# A helical minibinder against a DUF4382 domain

The binder covers a surface of strands and loops on a DUF4382 domain-containing protein from Ulvibacterium. Aromatic and aliphatic side chains there alternate with asparagines, a few charges and accessible backbone groups. The binder has 63 residues and meets this surface with two helices.

Target sequence: MKKLLFVLLILVFGCSDDKEEDLCFPDGVIIDLIVRNFFVELVSADGENLIENGTFKSNEIVLRYKESKITGSVFENVEGLENVITMNLFGDDGDNTFLIDLSMSVTDTLVLNLTKTVNECGIADFSLNSATYNGLVKTLLPFNEHGDSEKIVVIK

Starting binder sequence: HHKKISKKELKIIIFIYLIIKLIIDVIEYIEEKGNPSPEQIKDFARYKLQQYFNIYYQIVNEQ

Backbone model:
Amino acid sequence: MKKLLFVLLILVFGCSDDKEEDLCFPDGVIIDLIVRNFFVELVSADGENLIENGTFKSNEIVLRYKESKITGSVFENVEGLENVITMNLFGDDGDNTFLIDLSMSVTDTLVLNLTKTVNECGIADFSLNSATYNGLVKTLLPFNEHGDSEKIVVIK
Amino acid sequence: HHKKISKKELKIIIFIYLIIKLIIDVIEYIEEKGNPSPEQIKDFARYKLQQYFNIYYQIVNEQ
Repeated sequence: MKKLLFVLLILVFGCSDDKEEDLCFPDGVIIDLIVRNFFVELVSADGENLIENGTFKSNEIVLRYKESKITGSVFENVEGLENVITMNLFGDDGDNTFLIDLSMSVTDTLVLNLTKTVNECGIADFSLNSATYNGLVKTLLPFNEHGDSEKIVVIK
Repeated sequence: HHKKISKKELKIIIFIYLIIKLIIDVIEYIEEKGNPSPEQIKDFARYKLQQYFNIYYQIVNEQ
């Protein structure tokens, strides 16, 4: 009895080390991934969409954050995302600066003020407090009828 | 054989999980749309990949 209990304690102790490094992912359980989108519409003074009319080409638009180049893009063939810059809310608490290459010769600056919360699995969620585009504070608007995503409208 | 999972091995496991999740998402998209065009599939996959790489970056750098 005592020897079997001692062996069981050793086995449990060894397994515990693995769990501390494998928090939420190694269970094979589908982890709820938290994705928060943010959208930028580019319009002329007349209200014409500048991606749709070809003033800016969707394949030339890249968002950059620090060393990452895949924080935002245009997805012309995804229903509901046509002709809009789609990015994920991402960064640190406070102000986060994103560079938006609209073309080879045009780069804009977007600053997002975020609140970051991290759950027990290391998954971050972000809340958008404000958006500033090229030094101008923009009104946050609902992107769709559900109001679960926000956009800004930028006049170029 | 069985060994302790290092931080490097954990990052690889998370990366593989996200790739499998992406493949499942694309399969489910094709089933939902019935017969999406190659361009629709490509852009949907790009959209999901953007999401998952941003999540991976957060997880890898937030430790």

All structures and outcomes here come from computational prediction, and none has been checked by experiment.

At the start, binder helix 1 reaches target Phe25, Ile31 and Glu79, while helix 2 supplies most of the contacts, including those to target Phe75, Asn88 and Phe90. Each mutant is made from the best design so far and compared with it. Replacements are always in the binder, and the partners they touch belong to the target.

## Q50S and E62Q

What happens with a smaller residue at 50 and no charge at 62? Gln50 lies against target Thr71, Gly72 and Phe75 and hydrogen-bonds to Asn88 and the backbone of Ser73 and Thr86. Glu62 forms a salt bridge with Lys116.

The mutant comes out behind in the prediction. The binder shifts, Ser50 keeps only Thr71, and Gln62 trades the salt bridge for a backbone hydrogen bond to Gly122. Serine is probably too short to span glutamine's partners, though either replacement could be responsible.

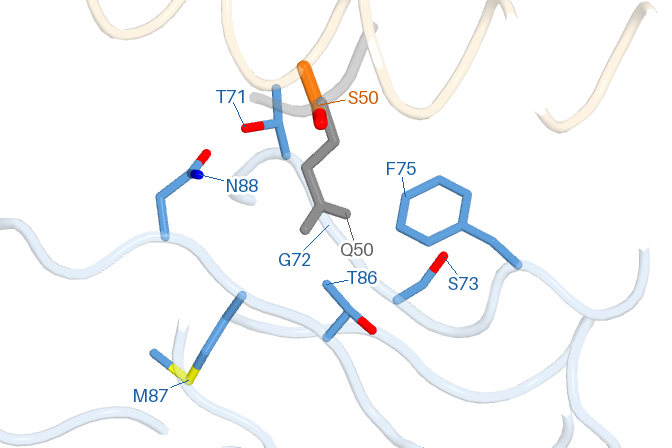
Q50S near target Thr71, Ser73, Phe75 and Asn88, with the old side chain in gray, the new one in orange and target residues in blue. These views use one predicted model apiece and draw its polar contacts as dashes; only those that persist from model to model count as bonds in the text.

## Y47W and E62R

How does a larger ring fare alongside a charge reversal? Tyr47, in helix 2, hydrogen-bonds to target Asn37 and rests on Phe75, Leu81 and Thr86, while Glu62 pairs with Lys116.

The pair is predicted to be deleterious. Trp47 touches Phe75, Val78 and Leu81 but loses the bond to Asn37, and Arg62 finds no stable partner. The missing hydroxyl and a positive charge near the target's lysine are both plausible costs.

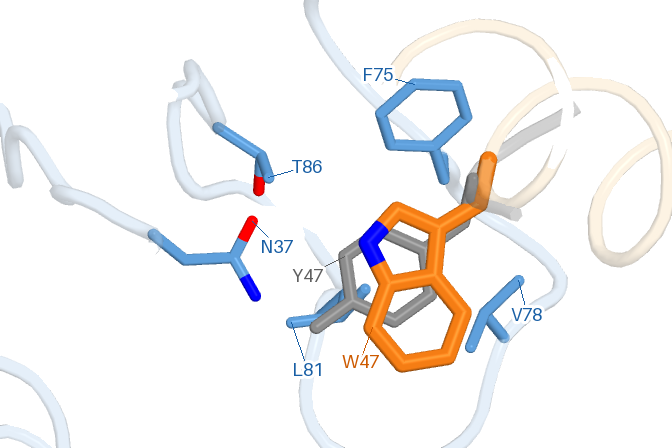
Y47W among target Asn37, Phe75, Val78, Leu81 and Thr86.

## Q51L, N54L and E62D

What follows when two helix 2 amides become leucines and the acid is shortened? Gln51 touches target Val35, Asn54 bonds to Asn88 and lies on Phe90, and Glu62 pairs with Lys116.

This mutant falls far behind in the prediction. Asp62 retains the salt bridge and both leucines make contact, but the binder moves and position 54 no longer bonds to Asn88. Covering that polar group with leucine, which cannot hydrogen-bond through its side chain, may be part of the cost.

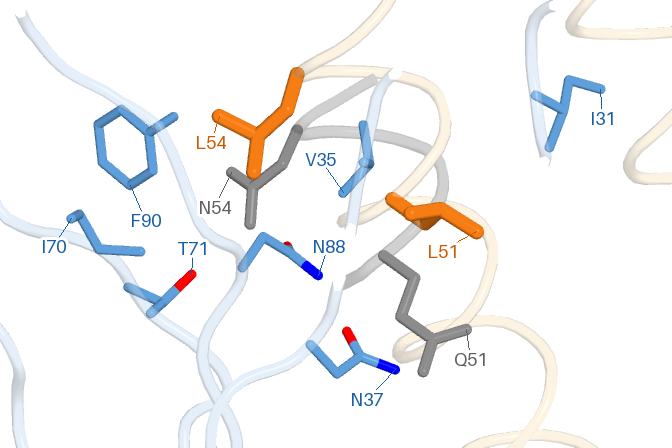
N54L and Q51L beside target Val35, Asn37, Asn88 and Phe90.

## S6E and I59V

What do a new loop charge and a trimmed helix 2 side chain do? Ser6 has no lasting target contact, and Ile59 rests on target Ile123.

The predicted effect is neutral, and the starting design is kept. Glu6 also has no partner, and Val59 only grazes Gly122 and Ile123, suggesting that close packing here matters little.

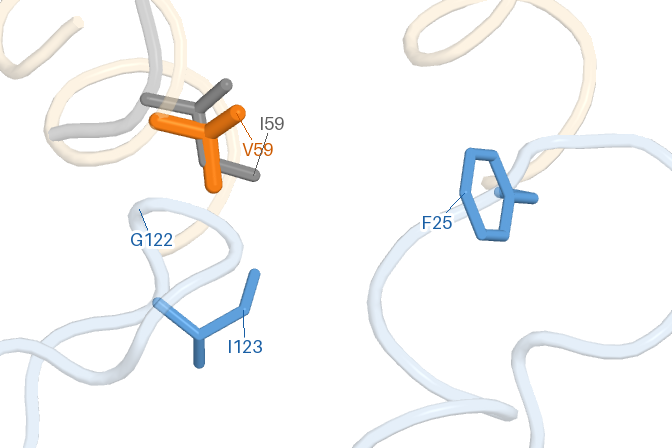
I59V near target Gly122 and Ile123.

## K33W and E62R

What if both salt-bridging residues change together? Lys33 in helix 1 pairs with target Glu79, and Glu62 in helix 2 with Lys116.

The combination is predicted to be strongly deleterious. No reliable binding arrangement emerges, so new contacts cannot be described. Neither new side chain complements its former partner's charge, which may explain the result.

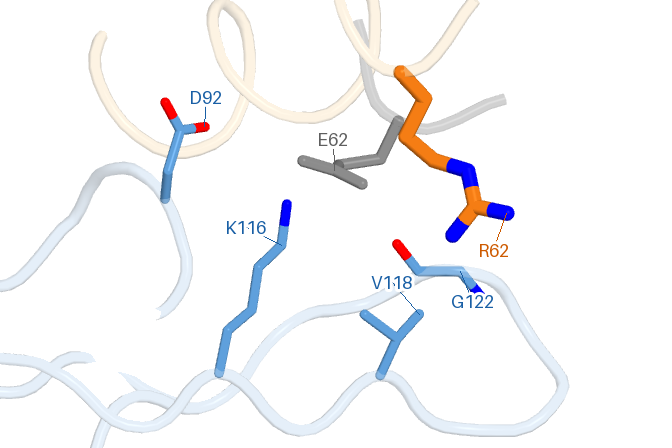
E62R with target Asp92, Lys116, Val118 and Gly122.

## L10Y and Y57W

How does the interface respond to a larger side chain on each helix? Leu10 just brushes target Asp22, and Tyr57 lies on Phe90.

The mutant comes out ahead in the prediction and becomes the best design so far. Tyr10 lightly touches Leu23, Cys24 and Cys121, while Trp57 keeps Phe90 and adds Lys69. Binder Tyr17 and Ile20 also gain contacts, including target Leu5 and Leu8. The broad indole plausibly covers more surface, but its share cannot be separated from that of Tyr10.

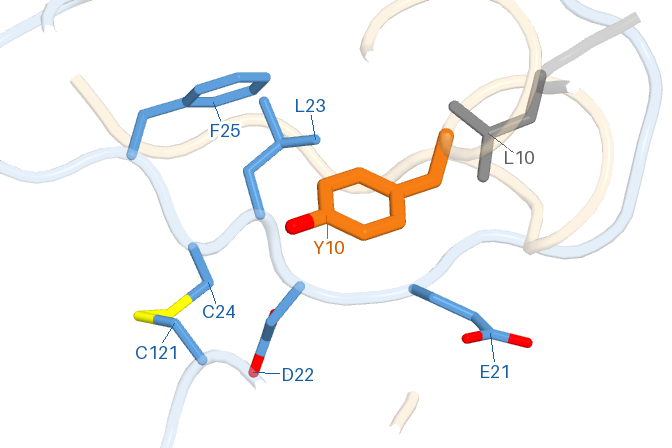
L10Y near target Asp22, Leu23, Cys24 and Cys121.

## Q58E and I59T

What do an acid and a small polar residue do late in helix 2? Gln58 sits on target Phe90 and Phe126 and bonds to Lys116 and the Gly91 backbone. Ile59 touches Ile123.

Together they are predicted to be deleterious. Glu58 keeps its partners and forms a salt bridge with Lys116, while Thr59 only skims Gly122 and Ile123. Binder Gln50 loses its bonds to Ser73 and Thr86, which may outweigh the new ion pair.

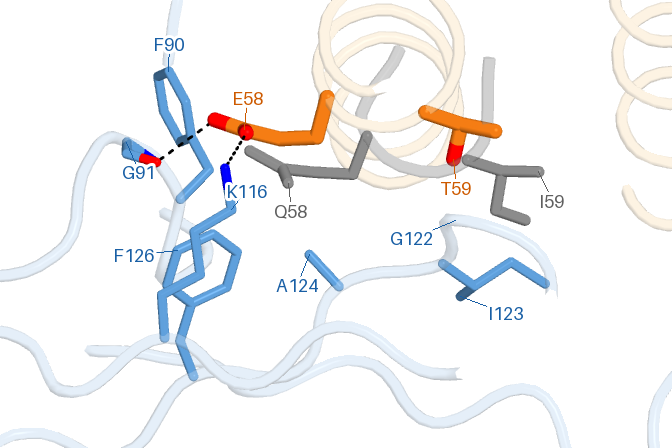
Q58E and I59T near target Phe90, Lys116, Ile123 and Phe126.

## Q51N and Q58E

How does the same acid behave with a shorter amide at 51? Gln51 touches target Val35, and Gln58 contacts Phe90, Phe126, Gly91 and Lys116.

The prediction puts this mutant behind. Asn51 adds a bond to Asn88 and Glu58 pairs with Lys116, but binder Gln50 loses its bonds to Ser73 and Asn88. Local gains seem to be paid for elsewhere on the helix.

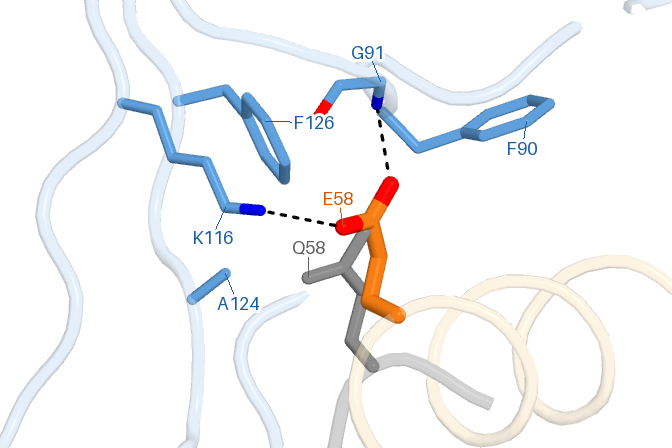
Q58E among target Phe90, Gly91, Lys116 and Phe126.

## H2Q, I14V and Y29D

What comes of changing the opening loop and two helix 1 positions? His2 has no consistent partner, Ile14 rests on target Phe25, and Tyr29 grazes Asn77.

The set is predicted to be deleterious. Gln2 brushes Glu21, Val14 hardly reaches Phe25, and Asp29 has no steady contact. Helix 1 also loses contacts with Met1, Leu5 and Leu8, so thinner nonpolar packing is a possible cause.

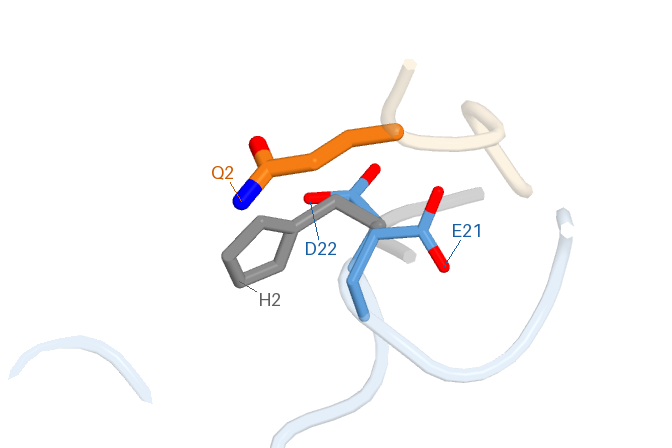
H2Q near target Glu21 and Asp22, with the old binder overlaid on the new pose.

## I13V and Q50W

What about a smaller residue in helix 1 and a bulky one in helix 2? Ile13 touches target Leu9, Val12 and Phe25. Gln50 lies on Thr71, Gly72 and Phe75 and bonds to Ser73, Thr86 and Asn88.

The mutant comes out far behind in the prediction. Val13 retains only Phe25, and Trp50 contacts Ile70, Phe75, Met87 and Asn88 without any hydrogen bonds. Since serine also lost these bonds, the site probably needs both reach and polarity.

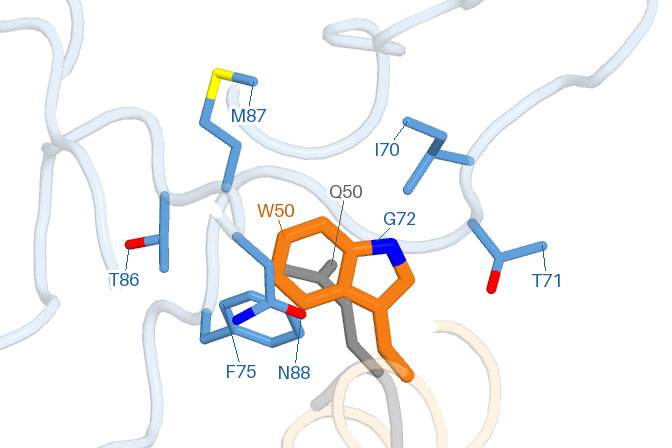
Q50W among target Ile70, Phe75, Met87 and Asn88.

## I5M, F44L and W57Q

What happens when two aromatic rings go and a loop residue changes? Ile5 touches target Leu23 and makes a backbone bond with Glu21. Phe44 brushes Val78, and Trp57 covers Lys69 and Phe90.

These replacements are predicted to be deleterious. Met5 contacts Phe13 instead, Leu44 still brushes Val78, and Gln57 has no stable partner. Uncovering Phe90 is a likely contributor, since both tyrosine and tryptophan reach it.

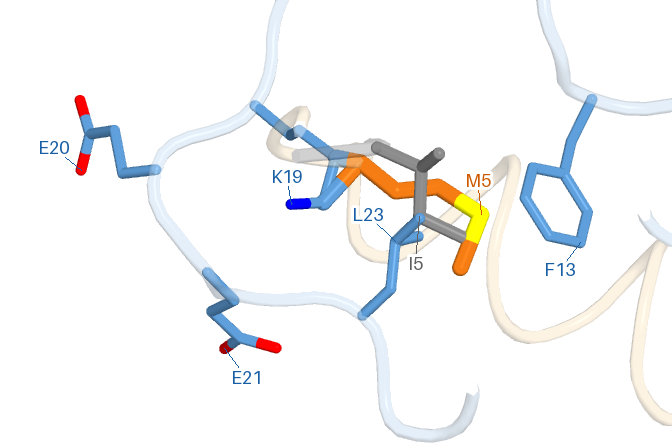
I5M near target Phe13, Glu21 and Leu23.

## K8Y and L18Y

How do two more tyrosines sit in helix 1? Lys8 has no steady partner, while Leu18 lies against target Leu33.

The prediction places the mutant far behind. Tyr8 gains no contact, and Tyr18 leaves Leu33 and only skims Ile31. Binder Lys21 also loses Leu33, and Gln50 loses Thr71 and its backbone bond to Ser73. The ring at 18 may fit poorly, but the contacts do not fully explain so large a drop.

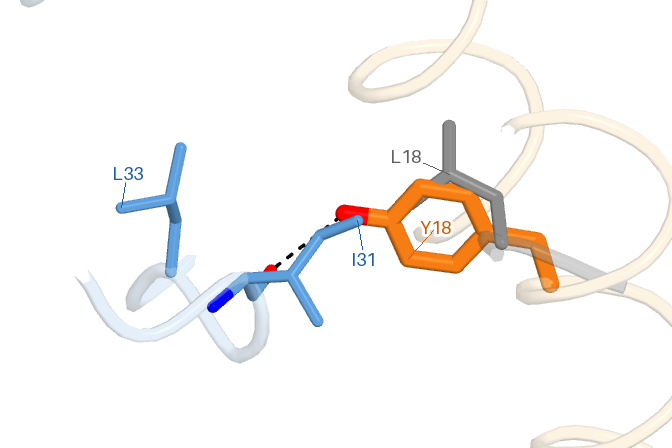
L18Y beside target Ile31 and Leu33.

## I14L, I20K and I59T

What results from exchanging three isoleucines? Ile14 rests on target Phe25, Ile20 on Leu5 and Leu8, and Ile59 on Ile123.

The combination is predicted to be beneficial and is carried forward as the best design so far. Leu14 keeps Phe25, Lys20 lightly touches Asp27, and Thr59 grazes Gly122 and Ile123. Binder Arg46, Gln51 and Asn54 gain hydrogen bonds to the Val74 backbone, Asn37 and the Thr71 backbone, respectively. Better seating of helix 2 may outweigh the packing lost on helix 1. I59T also appeared in a mutant that fell behind, and no single replacement can be credited.

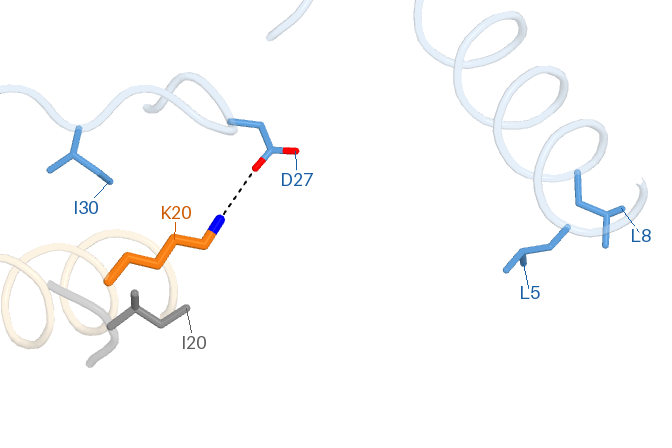
I20K with target Leu5, Leu8, Asp27 and Ile30.

## I13L and Q58E

How does glutamate at 58 fare in this background, with leucine at 13? Ile13 touches target Phe25, and Gln58 lies on Phe90 and Phe126 while bonding to the Gly91 backbone.

This mutant comes out behind in the prediction. Leu13 holds Phe25 and Glu58 holds both rings, but the Gly91 bond disappears and no salt bridge forms. An uncompensated charge against aromatic surface may be costly.

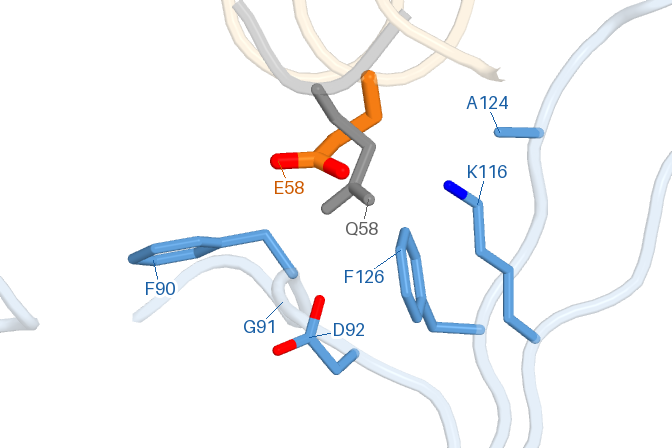
Q58E near target Phe90, Gly91, Asp92 and Phe126.

## I5L and Q51N

What do two conservative replacements change? Ile5 grazes target Asp22, and Gln51 touches Val35 and bonds to Asn37.

They are predicted to be neutral and are not kept. Leu5 settles against Asp22, and Asn51 retains both partners and adds a bond to Asn88. Binder Asn54 loses its bonds to Lys69 and Thr71, so gains and losses may cancel.

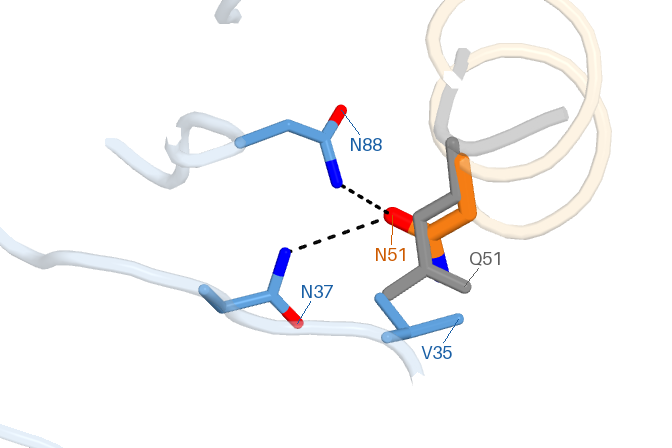
Q51N beside target Val35, Asn37 and Asn88.

## Q51N, N54T and Q58E

What if three helix 2 amides change at once? Gln51 contacts target Val35 and Asn37. Asn54 bonds to Lys69, Asn88 and the Thr71 backbone and touches Phe90. Gln58 meets Phe90, Phe126 and Gly91.

The mutant comes out level in the prediction, leaving the best design so far unchanged. Asn51 and Thr54 both bond to Asn88, and Glu58 pairs with Lys116. These bonds may offset those lost to Lys69, Thr71 and Gly91. Unlike leucine, threonine preserves a polar link at 54.

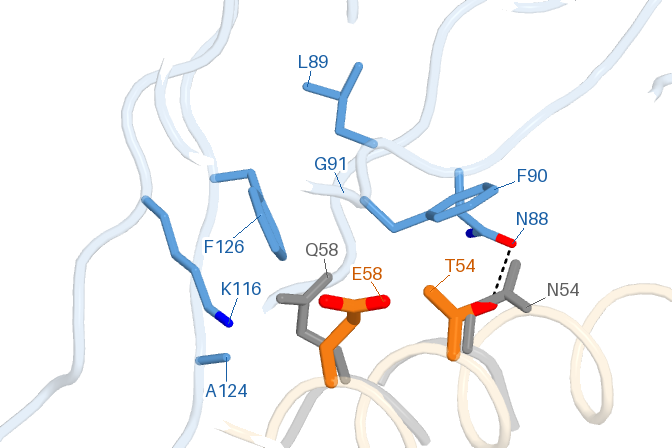
Q58E and N54T near target Asn88, Phe90, Lys116 and Phe126.

## F44Y, N54Y and E62V

How does helix 2 take two tyrosines and a valine? Phe44 brushes target Val78, Asn54 bonds to Lys69, Thr71 and Asn88, and Glu62 pairs with Lys116 while lying near the like-charged Asp92.

The predicted effect is deleterious. Tyr44 sits closer against Val78, Tyr54 contacts Ile70, Asn88 and Phe90 without hydrogen bonds, and Val62 hardly touches Lys116. Binder Gln50 also loses Ser73. The added packing probably cannot make up for the missing polar contacts.

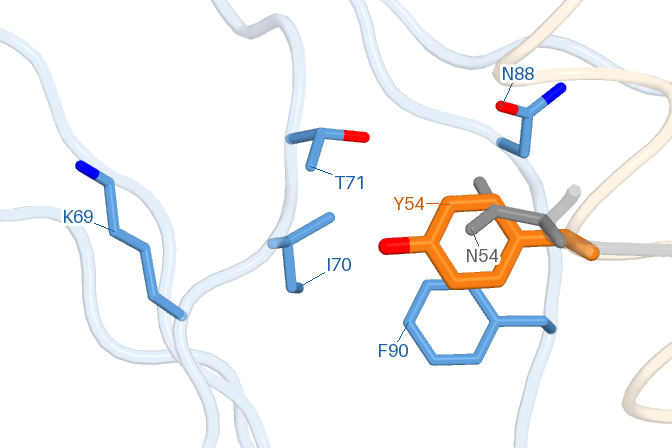
N54Y among target Lys69, Ile70, Thr71, Asn88 and Phe90.

## K21R, I24K and Q58E

What do two basic replacements in helix 1 do alongside the acid at 58? Lys21 rests on target Ile30, Ile24 grazes it, and Gln58 contacts Phe90, Phe126 and Gly91.

The mutant ends up behind in the prediction. Arg21 moves to Leu33, Lys24 has no lasting partner, and Glu58 trades the Gly91 bond for a salt bridge with Lys116. The binder shifts and its Gln50 loses contacts with Thr71, Gly72 and Ser73, a possible source of the decline.

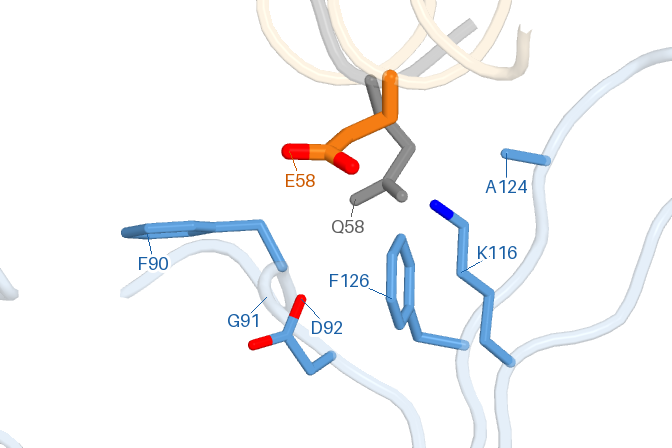
Q58E beside target Phe90, Gly91, Lys116 and Phe126.

## The final design

The best design overall carries L10Y, I14L, I20K, Y57W and I59T. It comes out ahead of the starting binder, with a confidently predicted interface.

Final binder sequence: HHKKISKKEYKIILFIYLIKKLIIDVIEYIEEKGNPSPEQIKDFARYKLQQYFNIYWQTVNEQ

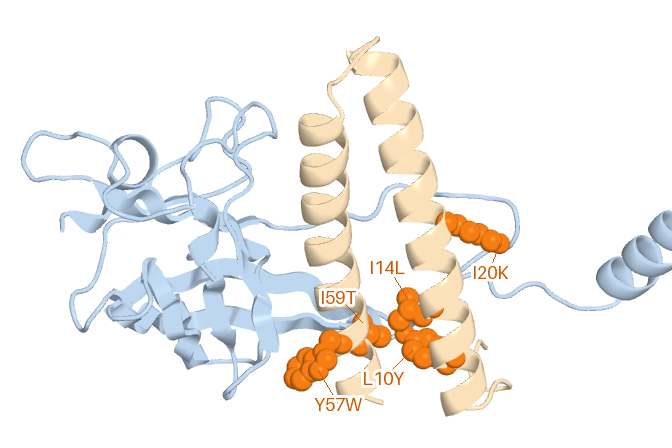
The whole final complex, with the target in pale blue, the binder in pale orange and side chains that differ from the start as orange spheres.

## What this target wants from a binder

Because replacements came in groups, preferences at single positions are inferences. The predictions favor a helix 2 that combines hydrogen bonding with aromatic packing. Binder Gln50 has the reach and polarity for the target backbone at Ser73 and Thr86. Position 54 suits a small polar residue, asparagine or threonine, that bonds to target Asn88, and position 51 accepts either amide. Binder Tyr47 joins packing on target Phe75 with a bond to Asn37, supported by binder Asp43 and Arg46, which are never varied. A large aromatic at 57 and glutamine at 58 cover target Phe90, while position 59 tolerates smaller side chains.

On helix 1, the favored design surrounds target Phe25 with Tyr10, Ile13, Leu14 and Tyr17, and keeps leucine at 18. It also retains both salt bridges, binder Lys33 to target Glu79 and binder Glu62 to target Lys116.

The predictions disfavor mutants with serine or tryptophan at 50, leucine or tyrosine at 54, tryptophan at 47, glutamine at 57, tyrosines at 8 and 18, or any of the tested replacements of Glu62. Glutamate at 58 is at best part of a neutral mutant, even when it forms a salt bridge, so a new contact has to be weighed against those lost along the rest of the helix.